# Substitutions in a nanobody against a betaproteobacterial host attachment protein

The target was a host attachment protein from Betaproteobacteria, possibly a single domain of it. Its site consisted of a strand, the loop and short helix that follow it, and one face of a neighbouring helix.

Target sequence: MKKQWILVANGSLARIFSRTSASDPMVALETIDFPEGRLKGSELERDRQGHERSDNSSAATHFEPHTSTRKKVLHQFAHELAERLEEGLVDREYETFWLTASNPFLGELKAALSPPVSARLQWTHDADFTGLDVGTLESRLRELRVPAR

Starting nanobody (VHH, 124 residues): QVQLVESGGGLVQAGGSLRLSCAASGFTLSGSRVAWFRRAPGKEREFVAAIAWDVPITYYTDSVKGRFTISRDHAKNTVSLQMNSLRPEDTAVYYCARRDKPSFPTNDGRYDYWGQGTRVTVSA

The two are predicted to dock like this:
């Protein structure tokens, strides 16, 4: 069995697990906390409007303030996780990986993956499993995963 | 020339308190996340707490929440760890580490600058 990573994430938290075979238990490797991903619309917009006031002088593009600010924060975390997956691949820490995350963050993360990392992604699922203990997570993944041919 | 130096370790009885300090020299901590890790005898180094330098954001491992408080002093270019209600299992060498990305990973390989550590011993 090839060394596998299992990444479970949402827009503010990621947990990375590994295993060496389907019969081996998943081992927690790392947690990555990103508190800015937990800020909600008006709080996030208020904190960022001071900086974006200077952007109005460029007059280049139109965007909706709340959506744009939220998307920038999700993109930032997705990019950091994509870098972590790139580093793990270069260091040969995994050969394949699974990804669970809720949309829209799942979409942001998938779009941030490099082609080499994308080629190692075996399975995705649209759910936030970051709060599950390892045993419950293993059970949920087993129930959801259709065996590859 | 870029250095992180920890201080404030020592021997303390269970239930006591210590304040650790991490001083940066040769650079500013702007844009940084600063974390404390610890290594108990015979164990792997583990994450304790972290703070963002520019914004008031912190993160703590569960075993120290409510007992430890991480703080920063911009004027002194230092990060401190106030450790209260100390237990024998808090006995470790405590390390200060830094990274320039906005998250708080618990993997020590994600931090690029390290101090040499300060020893904390908590006696029964």
């Amino acid at each position: 069995m090839k060394k596998q990573w299992i990444l479970v994430a949402n827009g503010s938290l990621a947990r990375i697990f590994s295993r060496t075979s389907a019969s081996d238990p998943m081992v927690a490797l790392e947690t990555i906390d990103f508190p800015e991903g937990r800020l909600k619309g008006s709080e996030l917009e208020r904190d960022r409007q001071g900086h974006e006031r200077s952007d109005n002088s460029s007059a280049a593009t139109h965007f909706e303030p709340h959506t744009s600010t939220r998307k920038k924060v999700l993109h930032q975390f997705a990019h950091e996780l994509a870098e972590r997956l790139e580093e793990g691949l270069v260091d040969r820490e995994y050969e394949t990986f699974w990804l669970t995350a809720s949309n829209p963050f799942l979409g942001e993360l998938k779009a941030a993956l490099s082609p080499p990392v994308s080629a190692r992604l075996q399975w995705t699922h649209d759910a936030d499993f970051t709060g599950l203990d390892v045993g419950t997570l293993e059970s949920r993944l087993r129930e959801l995963r259709v065996p590859a041919r | 020339q870029v250095q992180l130096v920890e201080s404030g370790g020592g021997l303390v009885q269970a239930g006591g308190s210590l304040r650790l300090s991490c001083a940066a020299s040769g650079f500013t901590l702007s844009g940084s996340r600063v974390a404390w890790f610890r290594r108990a005898p015979g164990k792997e180094r583990e994450f304790v707490a972290a703070i963002a330098w520019d914004v008031p954001i912190t993160y703590y491992t569960d075993s120290v929440k409510g007992r430890f408080t991480i703080s920063r002093d911009h004027a002194k270019n230092t990060v401190s760890l106030q450790m209260n209600s100390l237990r024998p299992e808090d006995t470790a060498v405590y390390y200060c580490a830094r990274r320039d990305k906005p998250s708080f990973p618990t993997n020590d390989g994600r931090y690029d600058y390290w101090g040499q550590g300060t020893r904390v011993t908590v006696s029964a």

Residues are numbered sequentially along each chain, not by an antibody scheme. On the target, the strand ran from L29 to D33 and led into F34, P35 and E36, while the neighbouring helix presented Q76, F77, E80, E83, R84 and E87. All structures and binding outcomes here were computed, and none was measured experimentally.

## CDR3 and the acidic side chains of the site

The first design combined R99->F/N107->S in the binder's CDR3 loop. R99 had formed a salt bridge with target E80, and N107 had hydrogen-bonded to and packed against target E30. Per the model, the pair probably impaired recognition of the target. No reliable pose emerged, so the loss of polar contacts with the two glutamates was only a possible cause. The starting design was kept.

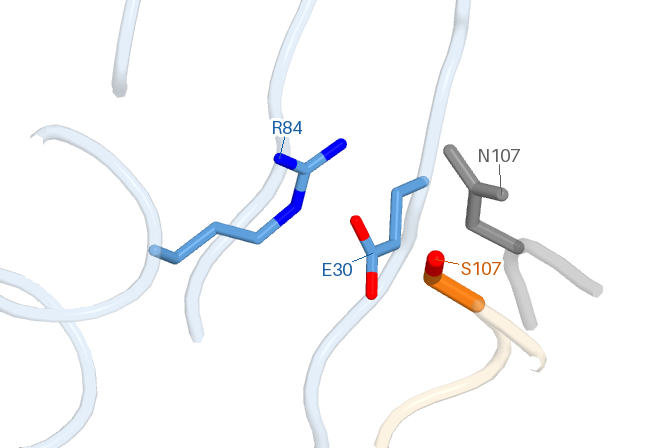
N107->S near target E30 and R84, with the old side chain in gray, the new one in orange and target residues in blue. These views use one predicted model apiece and draw its polar contacts as dashes; a bond that most other predictions lack is treated as absent in the text.

R99->S/S103->T changed two binder residues that met target E80: R99 through its salt bridge, and S103 through a hydrogen bond. S103 also lay against target F34. With both substitutions in place, the binder plausibly bound worse, as modelled. Its placement was uncertain, and the effects of the two changes could not be separated.

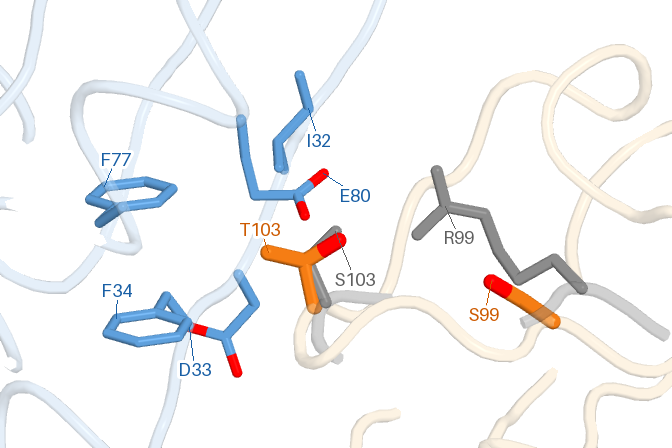
R99->S/S103->T with target I32, D33, F34, F77 and E80.

T106->I replaced a binder threonine that packed on target T31, paired with it backbone to backbone and made a further hydrogen bond to its main chain. The variant's affinity was estimated to be far lower than that of the starting design. No dependable complex was obtained. Isoleucine is larger and lacks the hydroxyl, so it may have disturbed the close pairing with the target strand.

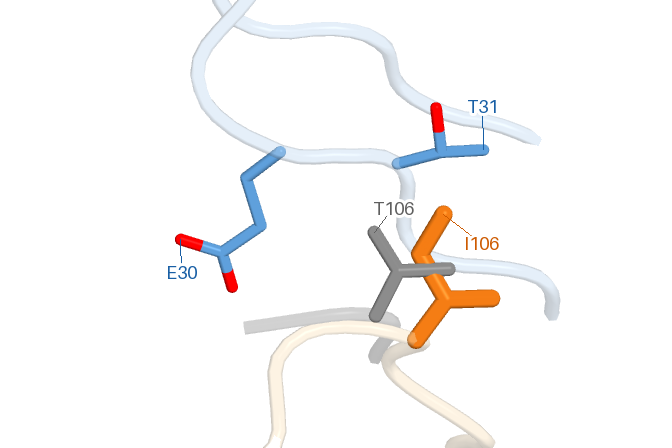
T106->I beside target E30 and T31.

N107->H exchanged the binder amide that hydrogen-bonded to target E30 for an imidazole ring. This variant was expected to bind about as tightly as the starting design. H107 still rested against E30 but made no hydrogen bond, which suggested that the bond contributed little. The substitution was not carried forward.

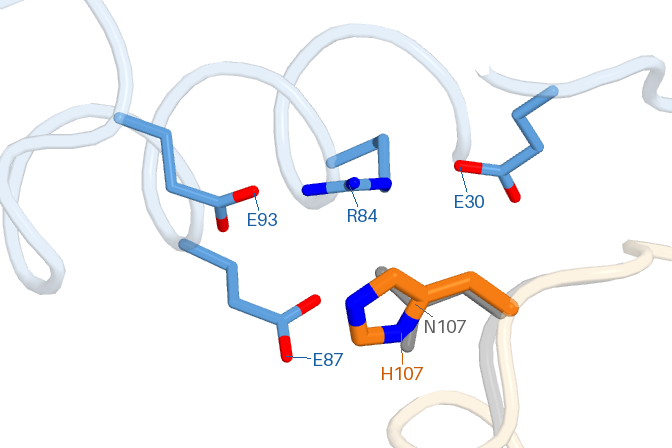
N107->H, with the old binder laid onto the new pose, near target E30, R84, E87 and E93.

## CDR2 and CDR3 over target I32 to P35

I57->V/S103->Y shortened the CDR2 residue that touched target P35 and enlarged the CDR3 serine that met target F34 and E80. According to the model, the pair probably impaired recognition severely. The binder could not be placed with confidence. A tyrosine may have been too large for the space between F34 and E80, although the valine could also have contributed.

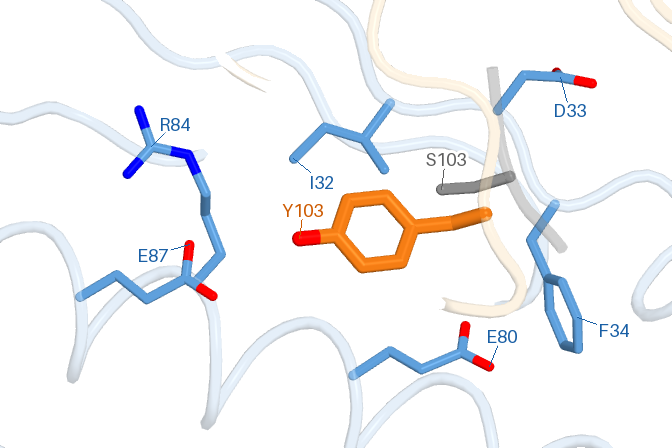
S103->Y among target I32, D33, F34, E80, R84 and E87.

P102->A/P105->A/G109->K removed two prolines and a glycine from CDR3. P102 had packed against target F34 and Q76, and P105 against target I32, whereas G109 had no consistent contact. With these substitutions, the modelled binder plausibly bound far worse. No pose was trustworthy enough to show why. Proline restricts the backbone and glycine permits unusual turns, so the loop may have changed shape.

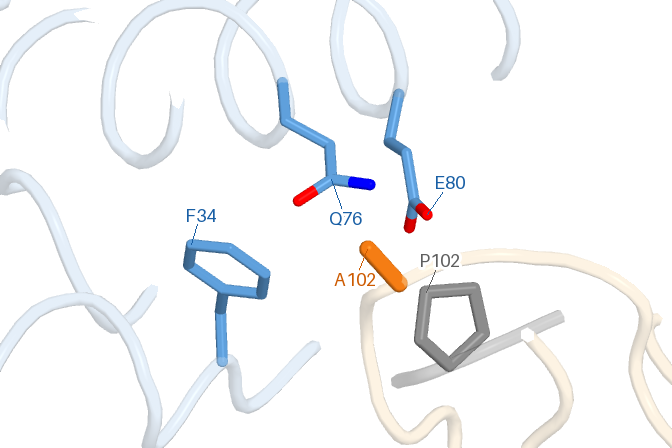
P102->A beside target F34, Q76 and E80.

Y59->S/S103->R/P105->T altered the CDR2 tyrosine lying on target D33, the serine at target F34 and E80, and the proline on target I32. Affinity was estimated to be far lower than that of the starting design, still the best so far. The new contacts could not be resolved. Arginine might complement E80 in charge, but its bulk could have crowded the site, and the other two changes remained possible causes.

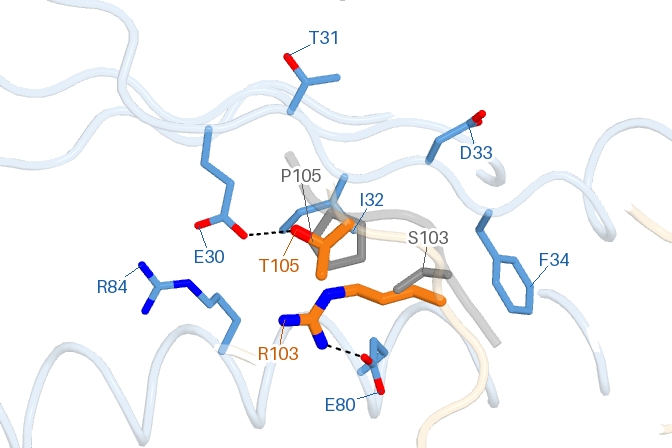
S103->R/P105->T with target E30 to F34, E80 and R84.

P102->A/P105->S replaced the binder prolines that touched target F34 and Q76, and target I32, respectively. The variant was expected to bind more tightly than the starting design, and it became the best design so far. A102 kept both packing partners and gained a backbone hydrogen bond to target E80, while S105 traded the I32 contact for a hydrogen bond to target E30. Binder S103 added packing on target F77 and a backbone bond to E80, and binder K101 came against E80, although the R99 salt bridge was lost.

Removing a proline frees a backbone NH, which may suit a nearby carboxylate, and serine offers a hydroxyl to another. Neither substitution was tested alone. The earlier design containing P102->A had differed from this one only in carrying A105 and K109.

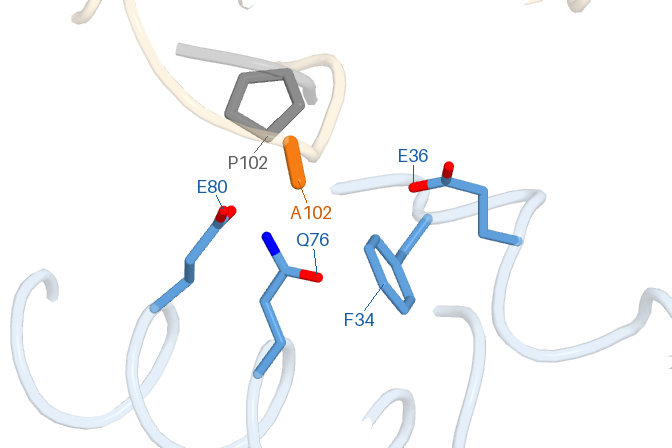
P102->A with target F34, E36, Q76 and E80.

## CDR1 at target P35 and E36

R33->Y changed a CDR1 arginine that, in the best design so far, formed a salt bridge with target E36. Per the model, it probably enhanced recognition greatly, and it was carried forward. Binder Y33 packed on target P35 and the pose shifted. Binder Y59 gained a hydrogen bond to target D33, and R99 regained its bridge to target E80. Meanwhile binder I57 left target L39, and K101 left target E80 and E83. Aromatic rings pack well on proline, but the benefit may also have come from the repositioning.

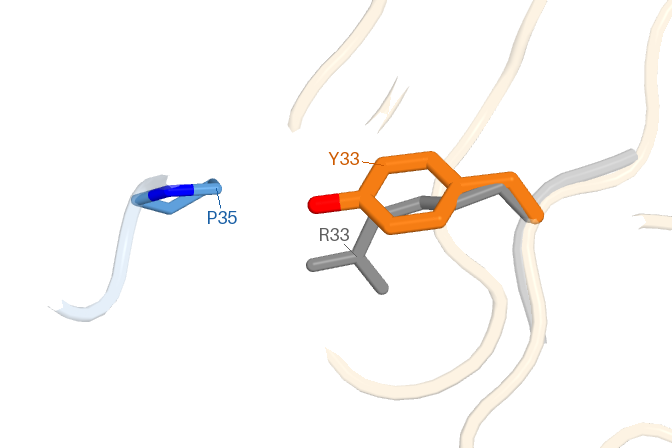
R33->Y beside target P35, with the old binder laid onto the new pose.

Y33->R/R99->Y/A102->P reversed two adopted substitutions, at binder residues touching target P35 and F34, and replaced the arginine bridging to target E80. The resulting binder plausibly bound far worse in the prediction and was set aside. The pose moved again: binder R33 only grazed target E36, Y99 hydrogen-bonded to E80, and P102 packed on target F34, Q76 and E80. Despite some gains elsewhere, target D33 lost its hydrogen bond from Y59 and its packing with F104. Poorer contact around D33 and P35 was one likely explanation, and the lost charge at binder position 99 another.

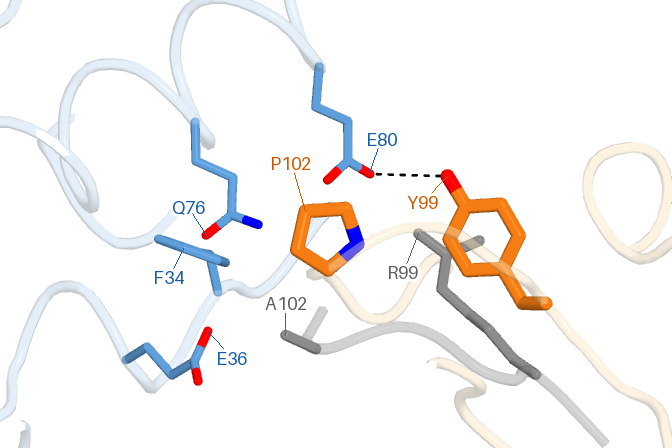
R99->Y/A102->P with target F34, E36, Q76 and E80.

## The binder loops between strand and helix

S103->T added a methyl group to the binder serine that touched target F34 and hydrogen-bonded to target E80. Affinity was estimated to be higher than that of the best design so far, and the substitution was retained. T103 kept both contacts and added packing against target I32, F77 and E80. The methyl apparently filled a small, largely hydrophobic pocket without displacing the hydroxyl. The earlier setback with R99->S/S103->T may therefore have reflected the loss of R99 or the different sequence background.

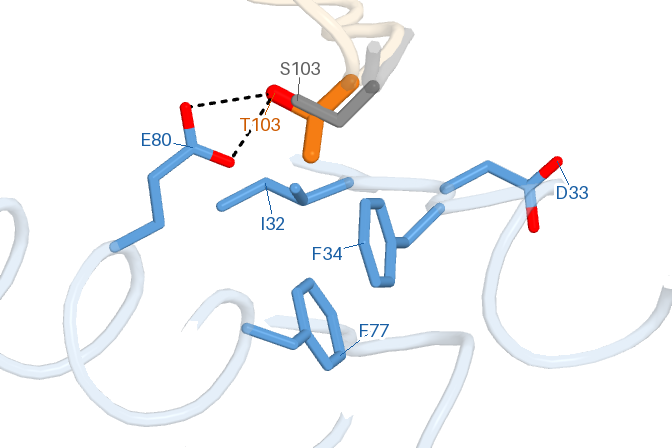
S103->T among target I32, D33, F34, F77 and E80.

F104->H/T106->S changed the two binder residues whose backbones paired with the target strand, at D33 and T31 respectively, and which also packed on those partners. The variant was expected to bind more weakly than the best design so far. H104 kept its backbone bond but not its packing, S106 had no lasting contact, and binder S105 and N107 lost their hydrogen bonds to target E30. The loop appeared to loosen from the strand, which new helix contacts from K101 and A102 did not offset.

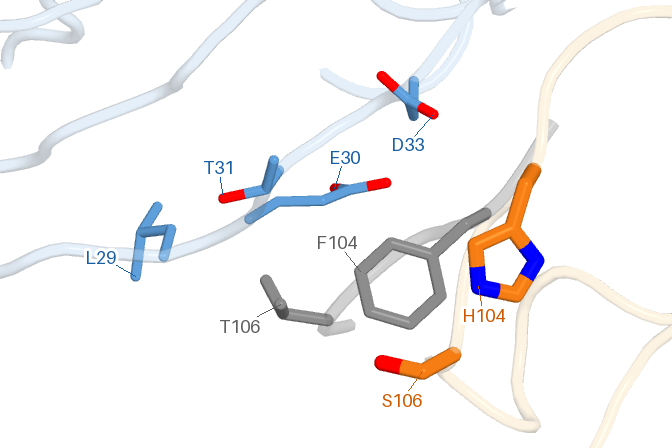
F104->H/T106->S along target L29, E30, T31 and D33.

F104->H alone replaced the binder phenylalanine that lay against target D33 and paired with its backbone. By the model's account, it probably impaired recognition, and it was not kept. The backbone bond survived and only the packing disappeared, suggesting that the larger, less polar ring contributed in its own right.

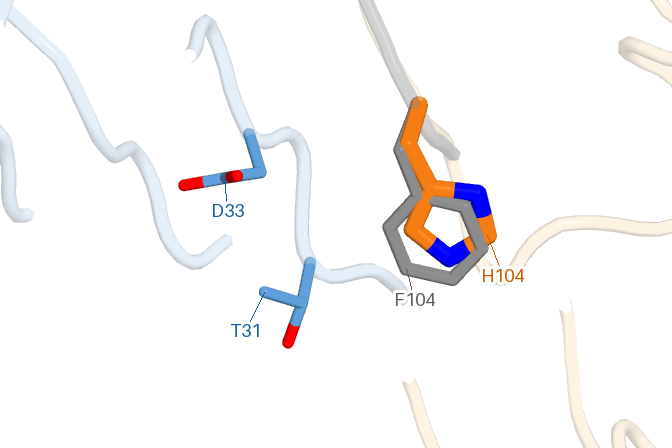
F104->H beside target T31 and D33.

Y59->K/T103->I replaced the binder tyrosine that packed on and hydrogen-bonded to target D33, and the threonine that sat among target I32, F34 and F77 while bonding to E80. With this pair, the binder plausibly bound far worse, as computed, and the design was dropped. K59 formed a salt bridge with D33 but came near the like charge of target R38. I103 touched only F34 and E80, without a hydrogen bond, and binder A102 left F34. Repulsion, a poorer pocket fit or both may have outweighed new salt bridges from binder K101 and R110 to the helix.

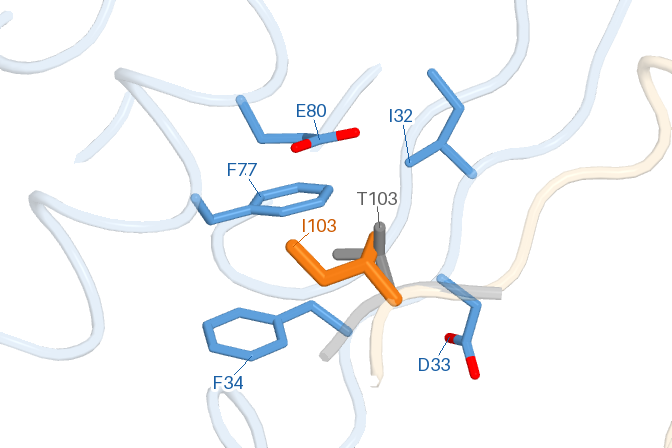
T103->I among target I32, D33, F34, F77 and E80.

D100->R/A102->P/N107->S altered a CDR3 aspartate with no stable target contact, the alanine on target F34 and the asparagine bonded to target E30. Affinity was estimated to be higher than that of the best design so far, and all three were kept. R100 likewise made no stable contact, P102 packed on F34, and S107 touched E30 without a hydrogen bond. These contacts did not explain the gain. A more positive loop may have suited the acidic site, but no substitution was isolated.

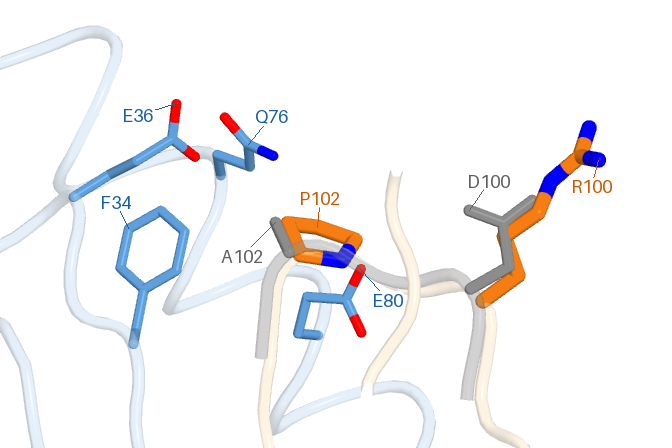
D100->R/A102->P with target F34, E36, Q76 and E80.

## The interface as a whole

That design was the best overall, with predicted binding far stronger than at the start and a confidently modelled interface. It carried R33->Y/D100->R/S103->T/P105->S/N107->S, position 102 having returned to proline.

Final sequence: QVQLVESGGGLVQAGGSLRLSCAASGFTLSGSYVAWFRRAPGKEREFVAAIAWDVPITYYTDSVKGRFTISRDHAKNTVSLQMNSLRPEDTAVYYCARRRKPTFSTSDGRYDYWGQGTRVTVSA

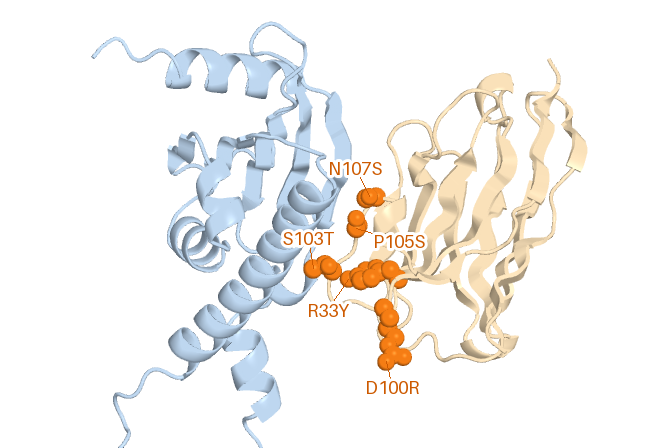
The whole final complex, with the target in pale blue, the binder in pale orange and side chains that differ from the start as orange spheres.

The predictions favored a CDR3 paired with the target strand, with phenylalanine at binder position 104 against target D33 and threonine at 106 against target T31. Between them, S105 supplied a hydroxyl to target E30. At binder position 103, threonine best fitted the pocket formed by target I32, F34, F77 and E80. Around this core, binder I57 lay on target P35, Y59 bonded to target D33, and R110 bridged to target E87 despite the nearby target R84.

Tyrosine was strongly preferred to arginine at binder position 33, and every design that replaced R99 fared worse, always alongside other changes. Neither residue, however, held a steady contact in the final complex. Binder position 102 accepted proline or alanine, and 107 did not need its hydrogen bond.

The predictions disfavored histidine at 104 and isoleucine at 106. Less certainly, since they came only in combinations, they also disfavored tyrosine, arginine or isoleucine at 103, serine at 106 and the loss of Y59. Overall, they favored close fit and intact strand pairing over additional salt bridges.